Side-chain swaps in an antibody against an AraC-type domain

The target is the AraC-type arabinose-binding/dimerisation domain-containing protein from an Alphaproteobacteria bacterium.

Target (residues unprefixed): MERAAFEARVREQGFDEIVERAMPANEVNAMHAHDFDAQILIVAGQMTMRREFGEHVFHTGEICEITAGTLHEERAGPLGATYVAGRRRRIMAAQ

Starting antibody Fv (heavy chain H:, light chain L:, each numbered sequentially): VH: EVQLQESGPSLVKPSQTLSLTCSVTGDSITRGFWSWIRKFPGNKLEYMGYIRGDGDTYYHPSLKSRISITRDTSKNQHYLQLSSVTTEDTATYYCANLQRDYWGEGTLVTVSA VL: DIVLTQSPATLSVTPGDSVSLSCRASQSVSDDLHWYQQKSHESPRLLIKYASTLESGIPSRFSGSGSGTDFTLSINSVETEDFGMYFCQQVKTSNGTFGGGTKLEIK

All structures and binding effects here come from computational prediction, not laboratory tests.

1. Problem: Is H:L98E predicted to improve on the starting design, the current lead? Solution: No, it is a large step backward. H:L98, in CDR-H3, rests against the target's loop residue F53, whereas the glutamate candidate has no reliable pose. A charge probably suits that hydrophobic ring poorly.

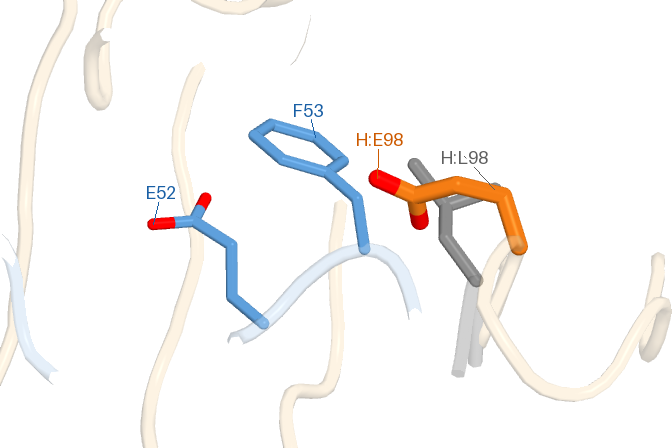
H:L98E overlaid on the lead's pose near E52 and F53, with the old side chain gray, the new orange and target residues blue. Here and below, any dashes link polar atoms that lie close in one sampled model; the text goes by what most predictions agree on, which may be fewer bonds.

2. Problem: How would L:D32L change the modelled interaction? Solution: It would weaken it greatly. L:D32, in CDR-L1, forms a salt bridge with R51. Leucine cannot pair with that charge, which may be why no convincing complex emerges.

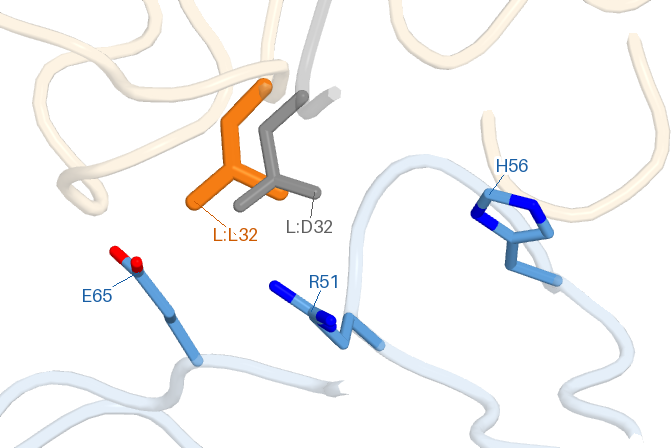
L:D32L with R51, H56 and E65.

3. Problem: Rate L:G96E for predicted binding. Solution: Very harmful, most likely. L:G96, in CDR-L3, only grazes F53, and with glutamate the antibody's placement becomes uncertain. There may be little room here for a side chain, especially a charged one.

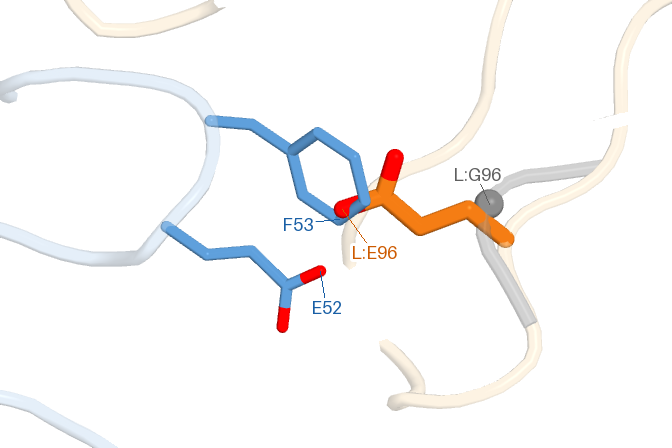
L:G96E overlaid on the lead's pose near E52 and F53.

4. Problem: State how H:Q99H alters the computed interaction. Solution: It is diminished. H:Q99, in CDR-H3, hydrogen-bonds to R50 and the R51 backbone and packs against R51 and E52. Histidine instead lies against R50, G54 and E55, apparently gaining too little to offset what it gives up.

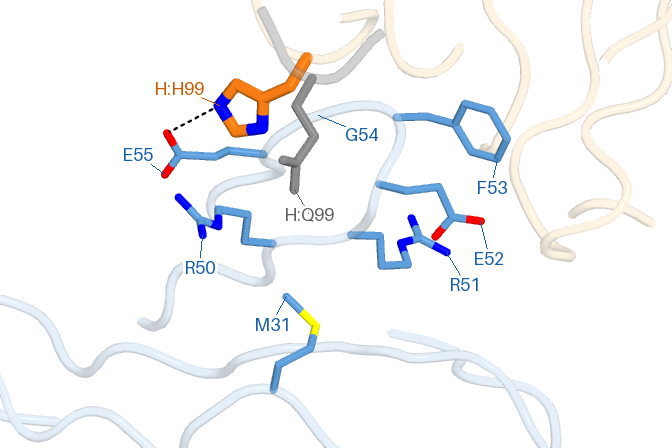
H:Q99H with M31 and R50 through E55.

5. Problem: Tell me whether H:Q99F leaves predicted binding better or worse. Solution: Far better, and this candidate becomes the current lead. Phenylalanine also gives up glutamine's hydrogen bonds, but covers R50, E52, G54 and E55. Its larger, less polar ring plausibly fits their backbone and side-chain carbons better than histidine does.

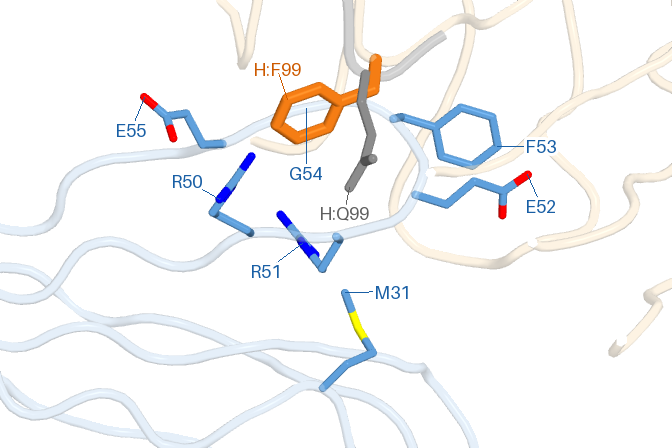
H:Q99F with M31 and R50 through E55.

6. Problem: True or false: with H:R52I + L:D32Y, predicted binding falls below the current lead's. Solution: True, by a wide margin. In CDR-H2, H:R52 touches L71, while isoleucine finds no lasting contact. L:Y32 trades the R51 salt bridge for hydrogen bonds and packing with R50 and E55. The pose shifts, breaking the hydrogen bond from framework H:Y47 to E52 and the contact of L:H34 with F53. Either swap could be responsible.

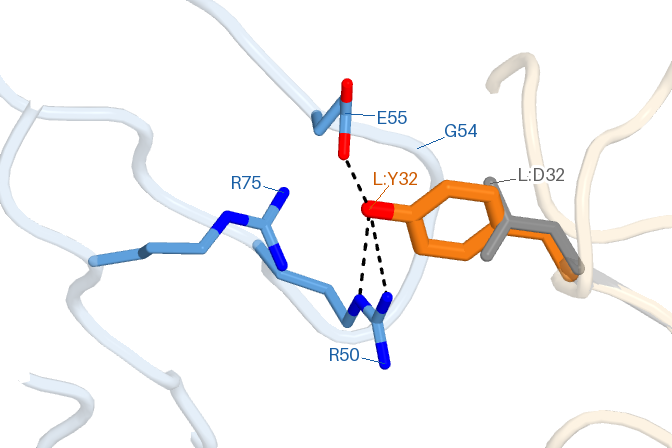
L:D32Y with R50, G54, E55 and R75, the old binder overlaid on the new pose.

7. Problem: Would you kindly say whether L:S30N is predicted to improve on the current lead? Solution: No, it is a step backward. L:S30, in CDR-L1, scarcely reaches the strand residue E65, while the longer asparagine packs against it and donates a hydrogen bond. These added contacts do not explain the decline.

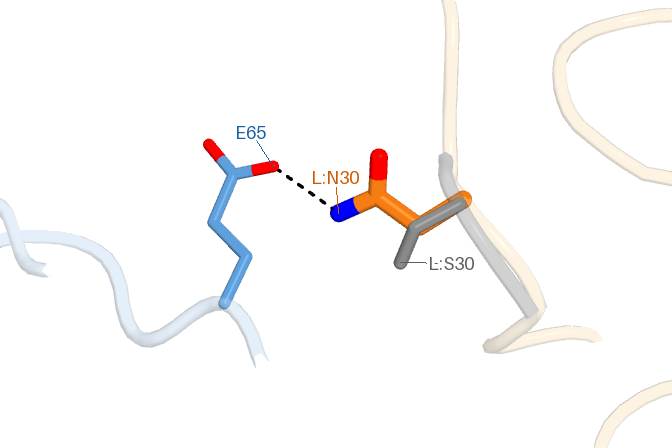
L:S30N with E65.

8. Problem: How would L:Y50I change the modelled interaction? Solution: It would weaken it sharply. L:Y50, in CDR-L2, lies along the strand residues G54, E55 and H56 and hydrogen-bonds to the G54 backbone. The isoleucine candidate lacks a dependable pose, presumably because it offers neither a flat ring nor a hydroxyl.

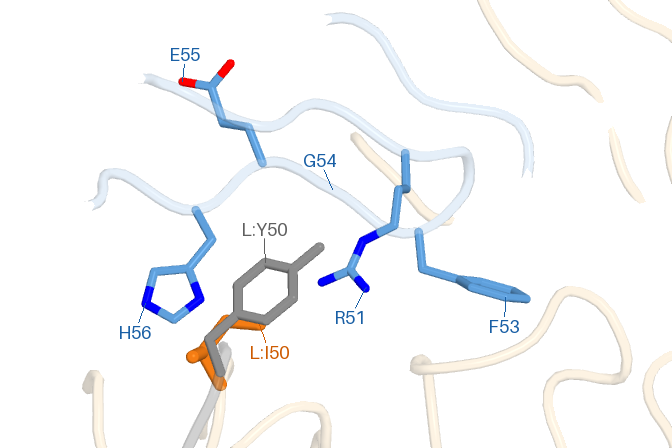
L:Y50I with R51 and F53 through H56.

9. Problem: Rate H:R52Y for predicted binding. Solution: Beneficial, most likely, and it joins H:Q99F in the current lead. Arginine touches only L71, whereas tyrosine spans both L71 and M31, hydrophobic loop residues that should welcome a ring. Elsewhere, H:F33 gains contact with R51, H:Y50 reaches L71, and H:F99 forms a backbone-to-backbone hydrogen bond with E52, although H:Y47 loses its bond to E52.

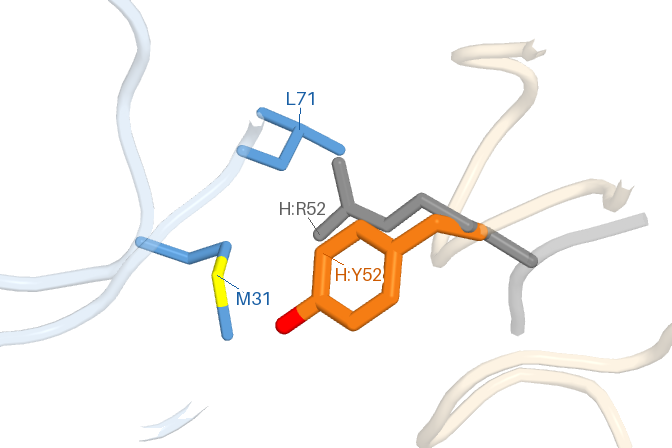
H:R52Y with M31 and L71.

10. Problem: State how H:Y50L alters the computed interaction. Solution: It is severely diminished. H:Y50, in CDR-H2, packs against E52 and L71, and leucine leaves the docking unresolved. Hydrophobicity alone seems insufficient, perhaps because touching both residues takes tyrosine's reach and flat face.

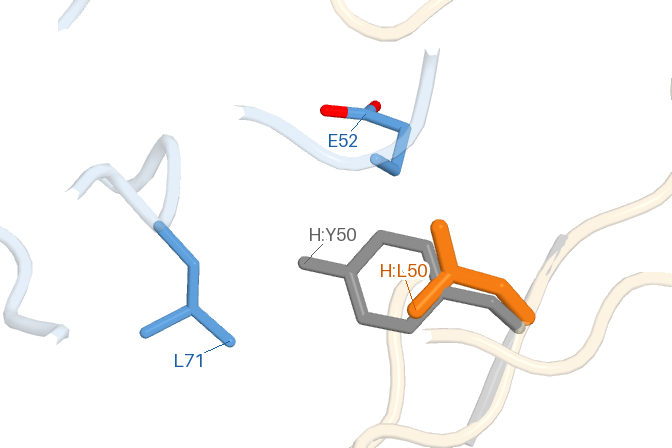
H:Y50L overlaid on the lead's pose near E52 and L71.

11. Problem: Tell me whether H:Y50E + H:D56Q leaves predicted binding better or worse. Solution: Much worse, with no trustworthy pose. The first swap removes the ring against E52 and L71 and puts a negative charge near E52. The second changes a CDR-H2 residue that merely brushes L71. The previous candidate makes the lost ring the likelier cause, but the effects are not separated.

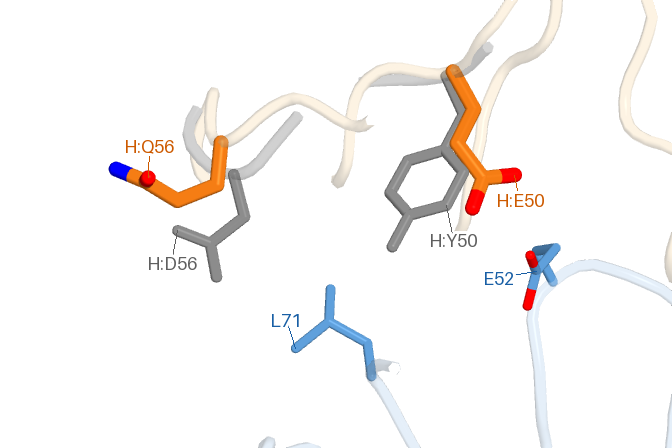
H:Y50E + H:D56Q overlaid on the lead's pose near E52 and L71.

12. Problem: True or false: with L:V91L, predicted binding falls below the current lead's. Solution: True, far below. L:V91, in CDR-L3, presses on F53 while its backbone hydrogen-bonds to R51. Leucine is also hydrophobic, yet yields no credible complex, suggesting that the space beside F53 is too tight for a longer side chain.

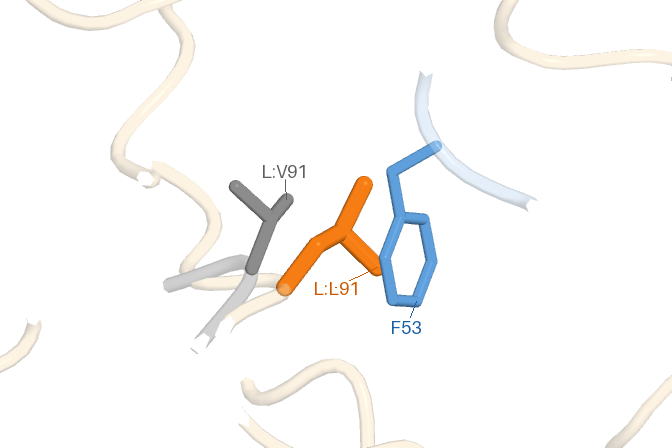
L:V91L overlaid on the lead's pose near F53.

13. Problem: Is H:F99W predicted to be an improvement on the current lead? Solution: No, it is a setback. Tryptophan keeps phenylalanine's contacts with R50 and G54 but loses both E55 and the backbone hydrogen bond with E52. The bulkier ring probably cannot settle as closely.

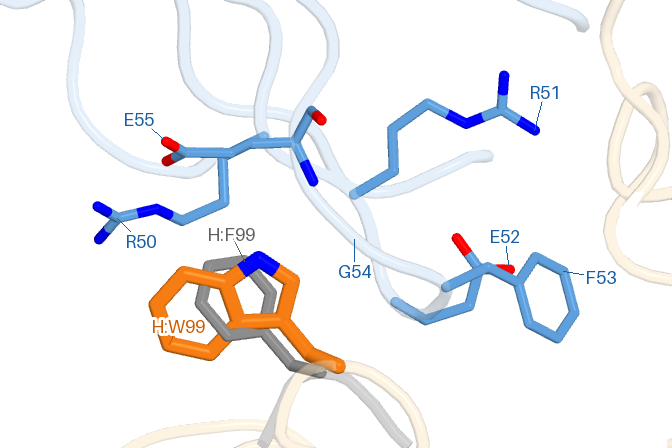
H:F99W with R50 through E55.

14. Problem: How would H:F99T + L:V91R change the modelled interaction? Solution: It would weaken it drastically, leaving no well-defined pose. Threonine removes the ring covering R50, G54 and E55, while arginine puts a long, charged side chain where valine meets F53. Either could be damaging, and their shares are unknown.

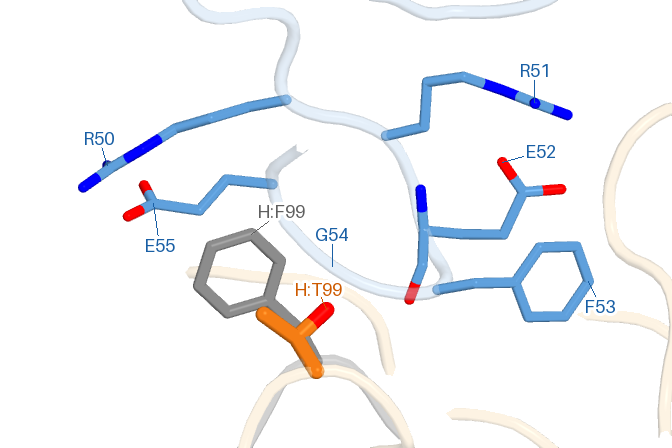
H:F99T overlaid on the lead's pose near R50 through E55.

15. Problem: Rate H:Y52H + L:K92R for predicted binding. Solution: Strongly harmful, most likely. Histidine retains tyrosine's contact with L71 but loses M31. In CDR-L3, arginine preserves lysine's salt bridge with E65 and adds packing there, but the backbone hydrogen bond to R51 disappears. Both losses may matter, and neither swap is tested alone.

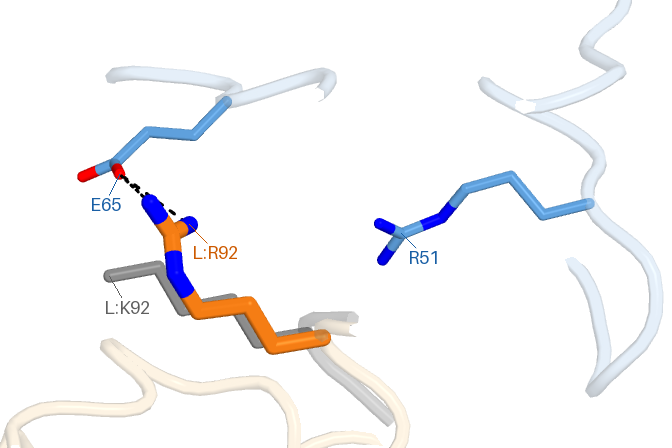
L:K92R with R51 and E65.

16. Problem: State how L:S30N + L:T93Y alters the computed interaction. Solution: It is enhanced, and both swaps enter the current lead. L:S30 has no stable contact, whereas asparagine hydrogen-bonds to E65. In CDR-L3, L:T93 only skims R51 and F53, while tyrosine rests against the loop residue T67. L:S30N alone hurt an earlier lead, so the tyrosine may supply the gain, but the pair could also work together or depend on the H:Y52 background.

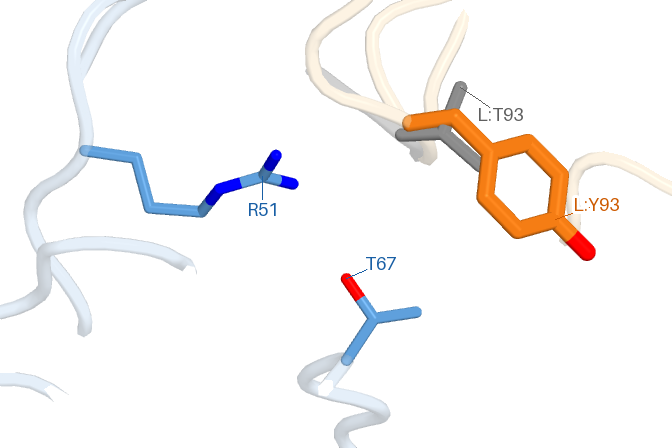
L:T93Y with R51 and T67.

The best design overall carries H:R52Y + H:Q99F + L:S30N + L:T93Y. It has a confidently modelled interface and is predicted to bind far better than the start.

Final sequence: VH: EVQLQESGPSLVKPSQTLSLTCSVTGDSITRGFWSWIRKFPGNKLEYMGYIYGDGDTYYHPSLKSRISITRDTSKNQHYLQLSSVTTEDTATYYCANLFRDYWGEGTLVTVSA VL: DIVLTQSPATLSVTPGDSVSLSCRASQSVNDDLHWYQQKSHESPRLLIKYASTLESGIPSRFSGSGSGTDFTLSINSVETEDFGMYFCQQVKYSNGTFGGGTKLEIK

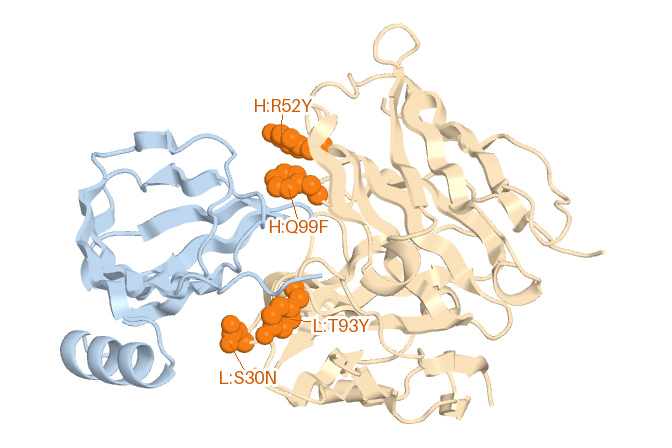
The final complex, with the target pale blue, the binder pale orange and side chains that differ from the start as orange spheres.

What does this target want from a binder? The predictions favor a snug, uncharged surround for F53, supplied by H:Y47, H:L98, L:H34, L:Q89 and L:V91, with glycine at L:96. They also favor well-sized aromatic rings: phenylalanine at H:99 over R50, G54 and E55, tyrosine at L:50 along G54 to H56, and H:F33, H:Y50 and H:Y52 across the patch formed by M31, E52 and L71.

Polar contacts complete the modelled interface. L:K92 pairs with E65, the backbones of L:V91 and L:K92 hold R51, and L:S94 hydrogen-bonds to E52. Aspartate remains preferred at L:32, although it finishes hydrogen-bonded to H56 instead of paired with R51. L:N30 at E65 and L:Y93 at T67 are supported only as a pair.

The predictions argue against charge or extra bulk beside F53, against replacing the rings at H:50 and L:50 with aliphatic side chains, and against histidine or tryptophan at H:99. An added hydrogen bond does not by itself guarantee better predicted binding.